The target was undecaprenyl-diphosphatase from Ferrithrix thermotolerans.

Target sequence: MRVFDRDATASRNKIIEIVSRLDSAVDSAFEPLRHKEGANKLFYSASALADHSIIWFIVALSLYFLRPRYKKEALQAAAILFAESGFVNVIVKTIFRRQRPIHVGDRPLPLRQPLTSSFPSGHATAATCAAVLFGDVKYLKWPIRIFAATVVMSRVHVKIHHASDVIAGVGVGWVFANVAKRTVTKVFGGSN

Starting binder sequence: MSAEQMIKFVKAFESDDPDFKELMRLYDKLQDGLITEEDWEEMKYYAKKIKEKFGLDLSFFLGI

Predicted complex (target, then binder):
């Protein structure tokens, strides 16, 4: 019995086309900036600083020791960032396994590439998560938001991720951070 | 995550340990969506070595 719906396939192809057009448009918009020394210095530096997610843990650790009022927030941010990394990595593993076609090896599909490319950007997810988590800390809110936005945009600029990968990463990071904050408040707020 | 665990994690970056550096290279491949099935097995191997060497359990952080 056929399990497969042609209407679902046609809708999926339209979505892939829309996503591809968005990715191409954003990539083209960044192309002039790739020839500017200032833009290159900014975006390559932001990407490098965000490697390993270490900058966000350094911020949390600095906050823990230098701002005693925010010790709880620092620990919560570190824990949530730690969990966010694992969550995104499980998503990546799951998407990679799902992309293995039933006819594996018969056809290197562009679909595999777009689905792999639509994998949430880890840098974008972590940066968004950090922007949400440190948003309650006086004097860090806007510096972290500005840097996080720069990191997010840098992934498209340096041609590591398509715009859709970055957008997905921002969405995942925003949802994860807000859900995690509410969960921590609900579970531990009543006990404290 | 405790302050002690957070300190251990940051200090591992400062250690210049070759196993930790290799694990972080694989982590960056994962975050960029470039990881392979072979790389996943290597991540498990190096994560085990780091846990033994530093007492730092990164399995949850890595998603393994």
């Amino acid at each position: 019995m056929r399990v497969f719906d042609r209407d679902a396939t046609a809708s999926r192809n339209k979505i892939i086309e829309i996503v591809s057009r968005l990715d191409s448009a954003v990539d083209s918009a960044f192309e002039p900036l790739r020839h500017k020394e200032g833009a290159n210095k900014l975006f390559y530096s932001a990407s490098a600083l965000a490697d390993h997610s270490i900058i966000w843990f350094i911020v949390a650790l600095s906050l823990y020791f230098l701002r005693p009022r925010y010790k709880k927030e620092a620990l919560q941010a570190a824990a949530i960032l730690f969990a966010e990394s694992g969550f995104v990595n499980v998503i990546v593993k799951t998407i990679f396994r799902r992309q293995r076609p039933i006819h594996v090896g018969d056809r290197p599909l562009p679909l595999r590439q777009p689905l792999t490319s639509s994998f949430p950007s880890g840098h974008a997810t972590a940066a968004t998560c950090a922007a949400v988590l440190f948003g309650d800390v006086k004097y860090l809110k806007w510096p972290i938001r500005i840097f996080a936005a720069t990191v997010v945009m840098s992934r498209v600029h340096v041609k590591i991720h398509h715009a859709s990968d970055v957008i997905a990463g921002v969405g995942v990071g925003w949802v994860f951070a807000n859900v995690a904050k509410r969960t921590v408040t609900k579970v531990f707020g009543g006990s404290n | 995550m405790s302050a002690e665990q957070m300190i251990k994690f940051v200090k591992a970056f400062e250690s210049d340990d070759p196993d930790f550096k290799e694990l972080m290279r694989l982590y960056d491949k994962l975050q960029d969506g470039l990881i392979t099935e072979e790389d996943w097995e290597e991540m498990k191997y190096y994560a085990k070595k780091i846990k033994e060497k530093f007492g730092l359990d990164l399995s949850f952080f890595l998603g393994i």

All structures and binding effects described here were computed rather than measured, and experiments might show otherwise.

## Trial 1: Asp32

D32N was predicted to underperform the reference, meaning the best design so far, which at this point was the starting binder. Asp32, in the binder's second helix, had formed a salt bridge with the target's Arg155 and rested against Ile160. The variant could not be placed on the target with confidence. Asparagine has nearly the shape of aspartate but no charge, so a weaker attraction to the arginine was the likely cause. The change was dropped.

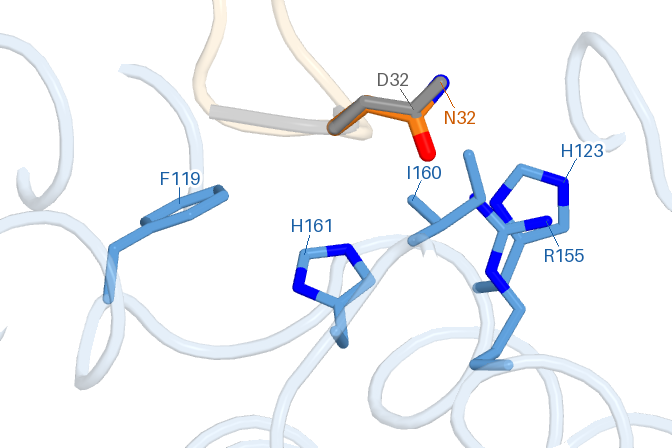
D32N laid onto the earlier design's pose near target Phe119, His123, Arg155, Ile160 and His161, with the old side chain in gray, the new one in orange and target residues in blue. Here and below, any dashes link polar atoms that lie close in one sampled model; the text counts only contacts that most of the models share.

## Trial 2: Asp57

The D57L variant showed greatly reduced predicted binding and was discarded. Asp57, in the binder's C-terminal loop, had only grazed the target's Phe82, and the variant had no reliable pose. So marginal a contact did not explain the loss, although the aspartate may have helped to shape the loop.

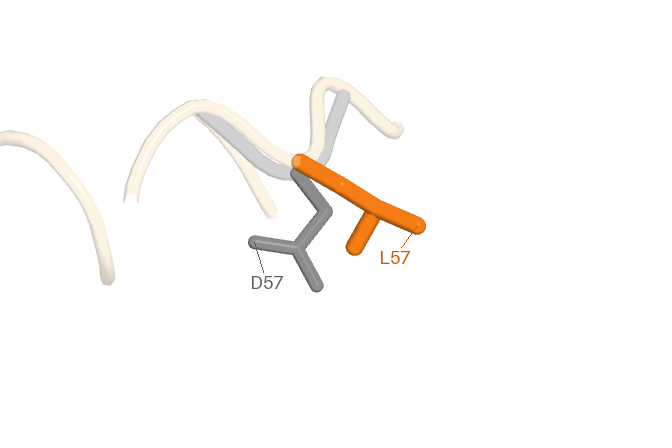
D57L laid onto the earlier design's pose, with no target residue close enough to be drawn.

## Trial 3: Asp28, Trp40 and Leu58

With D28E, W40Y and L58G applied, binding was predicted to fall sharply. The binder's Asp28, in the second helix, had hydrogen-bonded to target His52, including its backbone, while lying near the like-charged Asp51. Trp40, in the binder's third helix, had leaned on target Lys93, and Leu58, in the C-terminal loop, on target Phe82.

No dependable pose emerged. The set lengthened an acid, shrank an aromatic ring system and removed a hydrophobic side chain, and any of these could have done harm. None was kept.

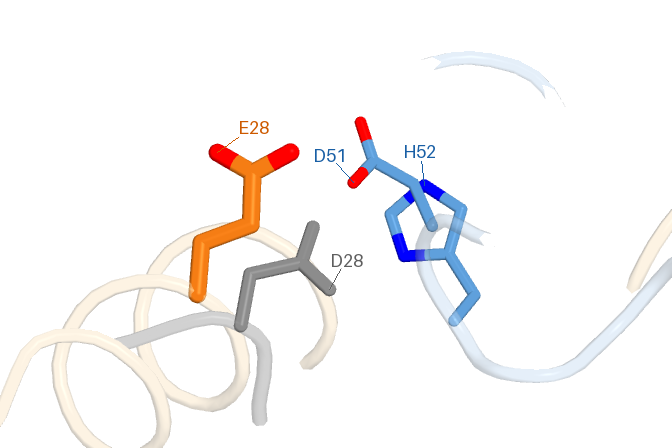
D28E laid onto the earlier design's pose, beside target Asp51 and His52.

## Trial 4: Ala3, Ile35 and Gly63

The combination of A3R, I35A and G63Y fell far short of the reference in the predictions and was set aside. Ala3, in the binder's first helix, had sat against target Tyr64. The binder's loop residues Ile35 and Gly63 had made only glancing contact, the former with target Phe96 and the latter with Gly86, Asn89 and Val90. The variant's placement was uncertain. Large side chains at positions 3 and 63 may have crowded the interface, but the individual effects could not be separated.

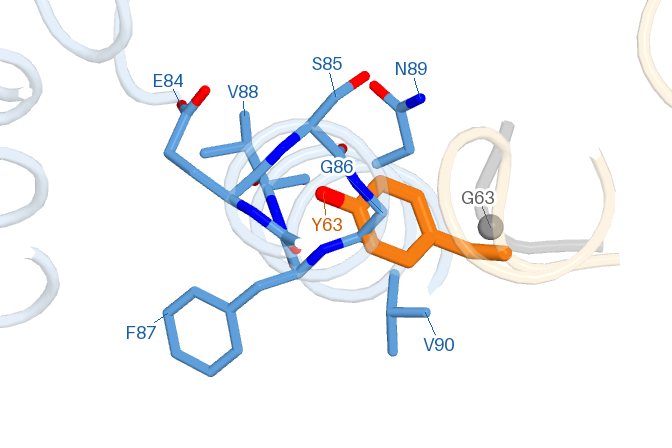
G63Y laid onto the earlier design's pose, alongside the target stretch from Ala83 to Val90.

## Trial 5: Glu37

The E37A variant showed essentially unchanged predicted binding. Glu37, in the binder's third helix, had just brushed the target's Arg97, whereas the alanine settled against Phe96. The acid seemed to contribute little at that distance, or else the small nonpolar contact made up for it. The reference kept Glu37.

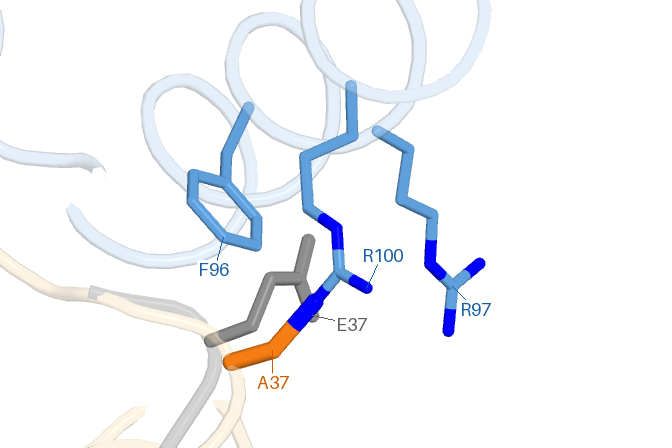
E37A with target Phe96, Arg97 and Arg100.

## Trial 6: Gln31

With Q31Y applied, modelled binding was reduced. Gln31, in the binder's second helix, had nestled against the target's Gly122, and their backbones had shared a hydrogen bond. The tyrosine variant gave no trustworthy pose. A glycine lets a partner approach very closely, and a rigid ring may have been too bulky for that approach. Gln31 stayed.

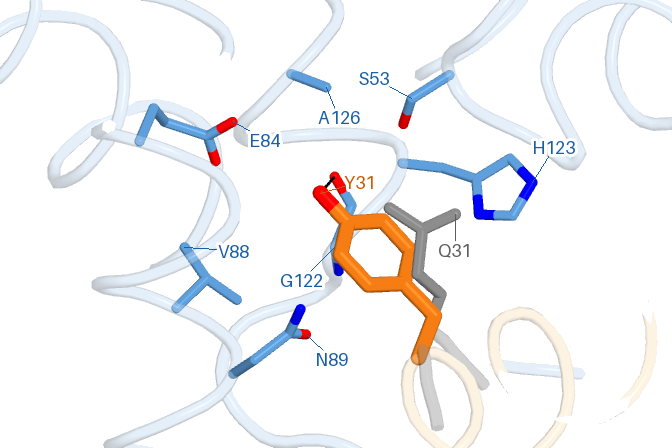
Q31Y among target residues including Val88, Asn89, Gly122 and His123.

## Trial 7: Phe13, Leu58 and Phe60

Together, F13Q, L58P and F60G were predicted to perform far below the reference. Phe13, in the binder's first helix, had lain against target His52 and Ile54. In the binder's C-terminal loop, Leu58 had touched target Phe82, and Phe60 had covered Phe82 and Ala83.

The complex could no longer be modelled confidently. The set stripped away much nonpolar surface, and proline and glycine also alter the shapes a loop can adopt. No single change could be blamed, and all were abandoned.

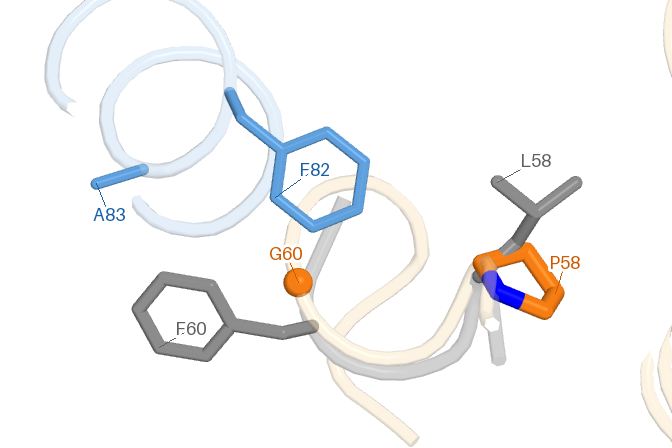
F60G and L58P near target Phe82 and Ala83.

## Trial 8: Phe60

The F60L variant showed greatly improved predicted binding. Like the phenylalanine, the binder's Leu60 packed against target Phe82 and Ala83, but its backbone also hydrogen-bonded to that of Gly86. In the binder's first helix, Met6 gained contact with target Tyr64, and Val10 with target Ile58.

Leucine preserved the hydrophobic contact with less bulk, which plausibly let both the loop and the helix seat more closely. This variant became the reference.

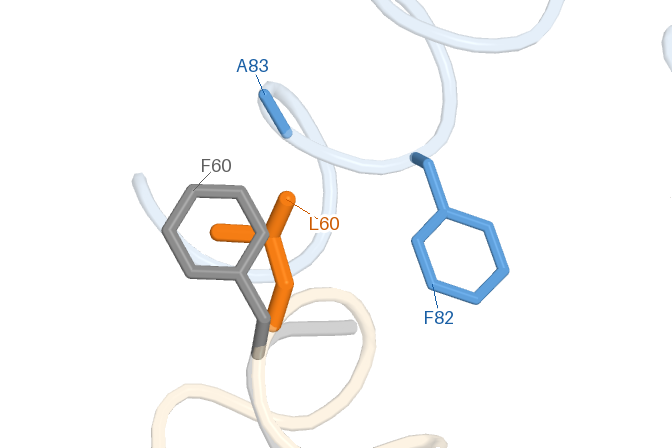
F60L against target Phe82 and Ala83.

## Trial 9: Phe13, Gln31 and Asp32

With F13M, Q31E and D32N applied, predicted binding dropped steeply. The binder's Met13 preserved the contacts of Phe13 with target His52 and Ile54. Gln31 had hydrogen-bonded to target Asn89 in the current reference, but Glu31 only skimmed that residue and others nearby. Asn32 gave up the salt bridge to target Arg155 and lay loosely at the surface.

The binder also lost the contact of Met1 with target Phe57 and the hydrogen bond from Asp28 to target His52. The polar anchoring of the second helix appeared to have loosened, though each change's share was unknown. The set was rejected.

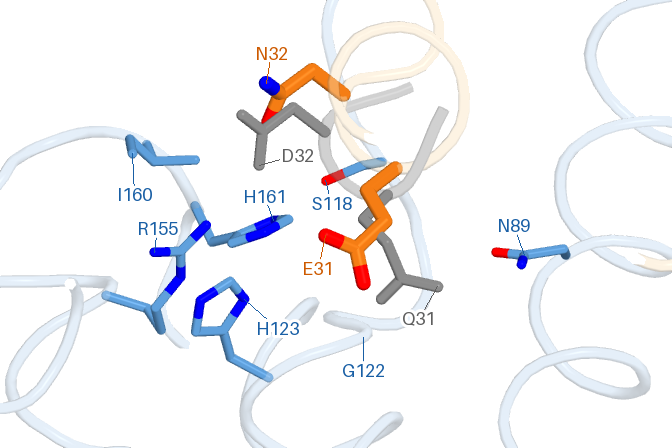
Q31E and D32N with target residues including Asn89, Gly122, His123 and Arg155.

## Trial 10: Gln31

On its own, Q31E was predicted to trail the reference. The binder's Glu31 exchanged the hydrogen bond to target Asn89 for one to His123 and pressed against Gly122, while binder Val10 lost touch with target Ile58. Glutamate cannot donate a hydrogen bond as glutamine does, and its charge is costly to bury, so the new bond may have been poor compensation.

The loss was smaller than in trial 9, suggesting that F13M, D32N or both had added to it there. The change was not adopted.

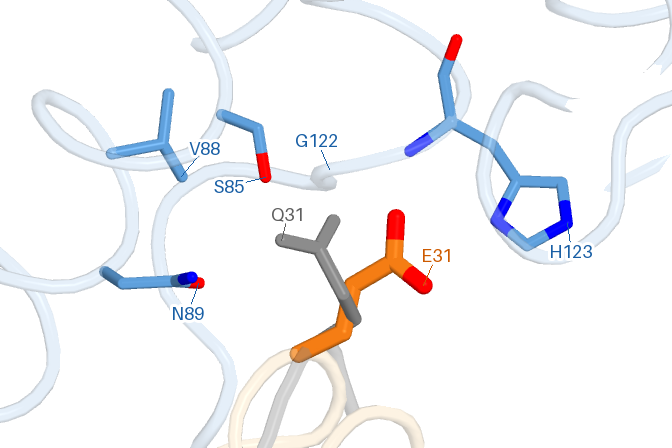
Q31E with target Ser85, Val88, Asn89, Gly122 and His123.

## Trial 11: Met6

The M6L variant showed improved predicted binding. Met6, in the binder's first helix, had touched target Ala60, Leu61, Tyr64 and Ala78. Leucine held these contacts except Tyr64, and added Phe57. Nearby, binder Val10 shifted from target Ile58 to Phe57, while binder Met1 lost Phe57 and binder Ile7 lost Leu61.

The packing had thus rearranged rather than grown. A branched, less flexible side chain may simply have fitted this hydrophobic patch better. M6L joined F60L in the reference.

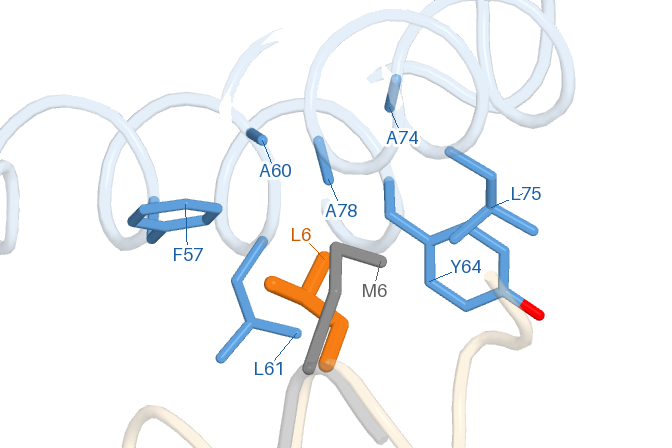
M6L amid target residues including Phe57, Ala60, Leu61, Tyr64 and Ala78.

## Trial 12: Asp28

With D28Y applied, binding was expected to be much weaker. The binder's Asp28 had both touched and hydrogen-bonded to target His52, and the variant had no convincing pose. Tyrosine removed the short carboxylate and demanded far more room. The result fitted a need for a compact hydrogen-bonding group here, as did trial 3, although glutamate was not tested alone. Asp28 was retained.

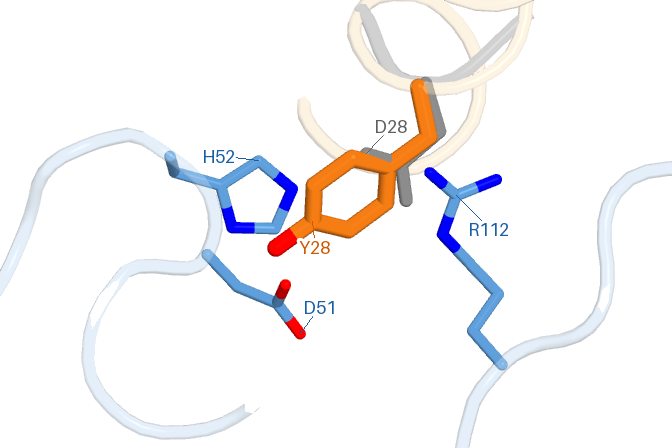
D28Y laid onto the earlier design's pose, near target Asp51, His52 and Arg112.

## Trial 13: Leu60

L60W ranked below the reference in predicted binding. The binder's Trp60 kept the contact with target Phe82 and the backbone hydrogen bond to Gly86, but no longer packed against Ala83. A new contact between binder Leu30 and target Val92 did not make up the difference. Since leucine had now outdone both phenylalanine and tryptophan, this site seemed to suit a medium aliphatic side chain better than a broad ring. Leu60 remained.

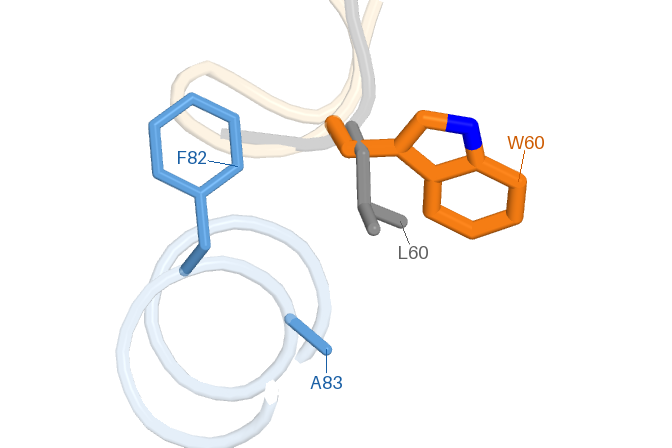
L60W beside target Phe82 and Ala83.

## Trial 14: Leu58

The L58N variant showed much poorer predicted binding and was discarded. The binder's Leu58 had rested on the ring of target Phe82, and with asparagine the pose became uncertain. The side chains are similar in size, so the loss of hydrophobic character was the probable cause. The unfavorable sets containing L58G and L58P agreed with this reading, but only this trial isolated the position.

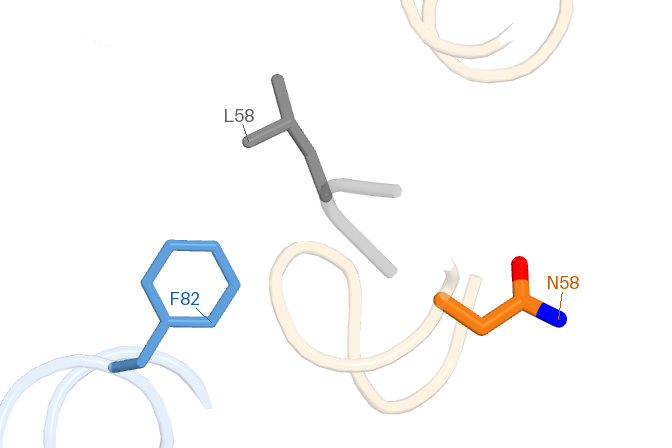
L58N laid onto the earlier design's pose, next to target Phe82.

## Trial 15: Met1

With M1L applied, modelled binding was greatly reduced. At the binder's N-terminus, leucine touched target Ala78, Ala79 and Phe82 just as methionine had, so the contacts offered no explanation. The same exchange had been favorable at position 6, showing how much its effect depended on the site. Met1 was kept.

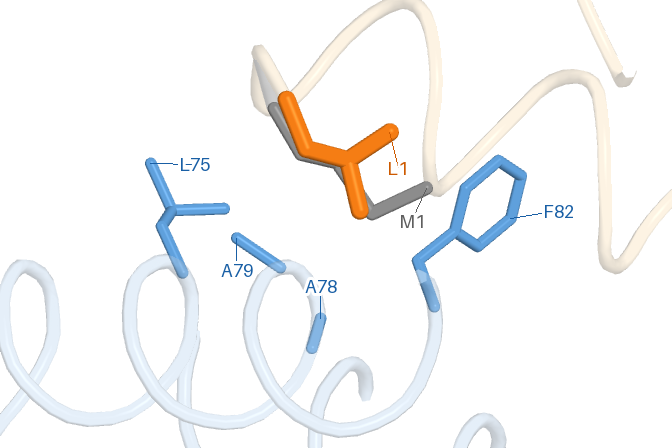
M1L with target Leu75, Ala78, Ala79 and Phe82.

## Trial 16: Phe9

F9D was predicted to underperform the reference by a wide margin. Phe9, in the binder's first helix, had packed against target Phe57 and Phe82, and the variant could not be positioned reliably. Aspartate would remove that aromatic packing and leave a charge against a surface unable to solvate it, which probably accounted for the loss. The change was dropped.

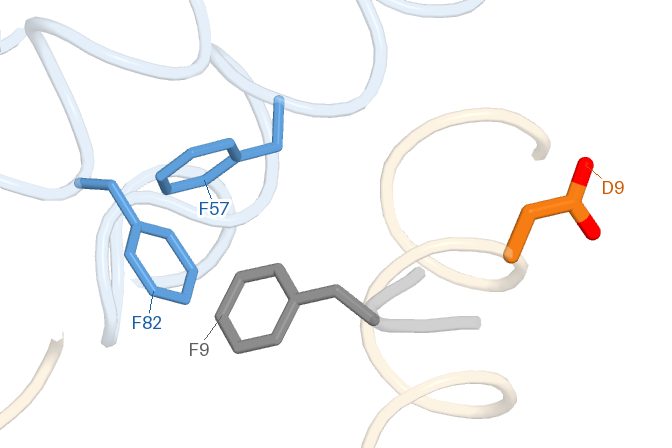
F9D laid onto the earlier design's pose, with target Phe57 and Phe82.

## Trial 17: Tyr27, Trp40 and Phe61

The variant combining Y27E, W40I and F61N showed improved predicted binding and became the reference. In the binder's second helix, Tyr27 had lain against target His52 and hydrogen-bonded to Ser85. Glu27 kept both interactions and added hydrogen bonds to His52 and Asn89. The binder's Ile40 leaned on target Lys93 as the tryptophan had.

In the binder's C-terminal loop, Asn61 gave up the packing of Phe61 against target Phe57 and Ser85, and its backbone bond to Asn89. It still touched Phe82, kept its backbone bonds to Ser85 and Gly86, and gained a hydrogen bond to the backbone of Phe82.

Elsewhere, binder Leu30 came against target Val92, and the backbone of binder Gly63 bonded to target Lys93. The binder's Asp28 lost its packing on target His52, and Leu60 its backbone bond to target Gly86. Better polar pairing around Ser85 and Asn89 was a plausible source of the gain, but no change was tested alone.

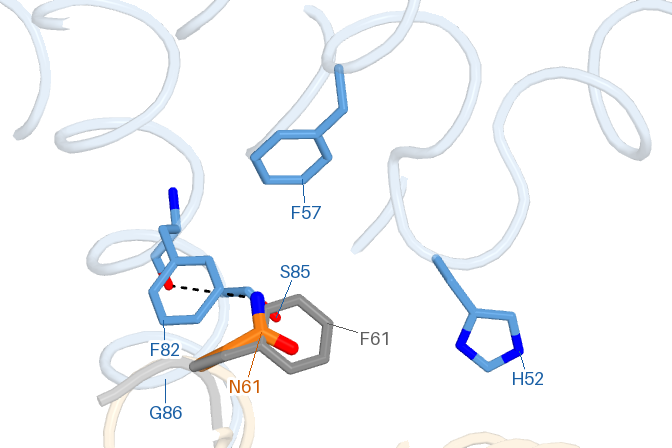
F61N with target His52, Phe57, Phe82, Ser85 and Gly86.

## The final design

The best design overall came from trial 17 and carried M6L, Y27E, W40I, F60L and F61N. It was predicted to bind far better than the starting binder, and its interface was modelled with confidence.

Final binder sequence: MSAEQLIKFVKAFESDDPDFKELMRLEDKLQDGLITEEDIEEMKYYAKKIKEKFGLDLSLNLGI

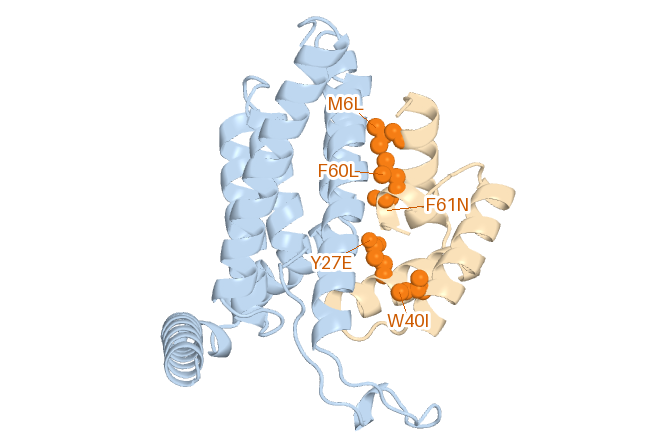
The whole final complex, with the target in pale blue, the binder in pale orange and the side chains that differ from the start as orange spheres.

## What the predictions favored

The predictions favored nonpolar cover for the target's helical face around Phe57, Leu61, Ala78 and Phe82. The binder supplied it with methionine at position 1, phenylalanine at 9 and leucine at 6, 58 and 60, supported by Ala3, Ile7, Val10 and Phe13. Shape mattered as well as hydrophobicity: leucine was preferred to methionine at 6 but not at 1, and to either aromatic residue tried at 60.

Around target His52, Ser85 and Asn89, the favored design offered hydrogen-bonding side chains through Glu27, Asp28 and the neutral Gln31. Its Asn61 and the backbone of residues 61 to 63 bonded along the target helix from Phe82 to Lys93. Glu27, Ile40 and Asn61 were supported only as a group. Aspartate was preferred to asparagine at binder position 32, although its salt bridge to target Arg155 was not among the final contacts.

The changes to avoid, by these predictions, were polar replacements for the binder's Phe9 or Leu58, bulky rings at 28, 31 or 60, an acid at 31, and leucine in place of Met1 or the seemingly peripheral Asp57.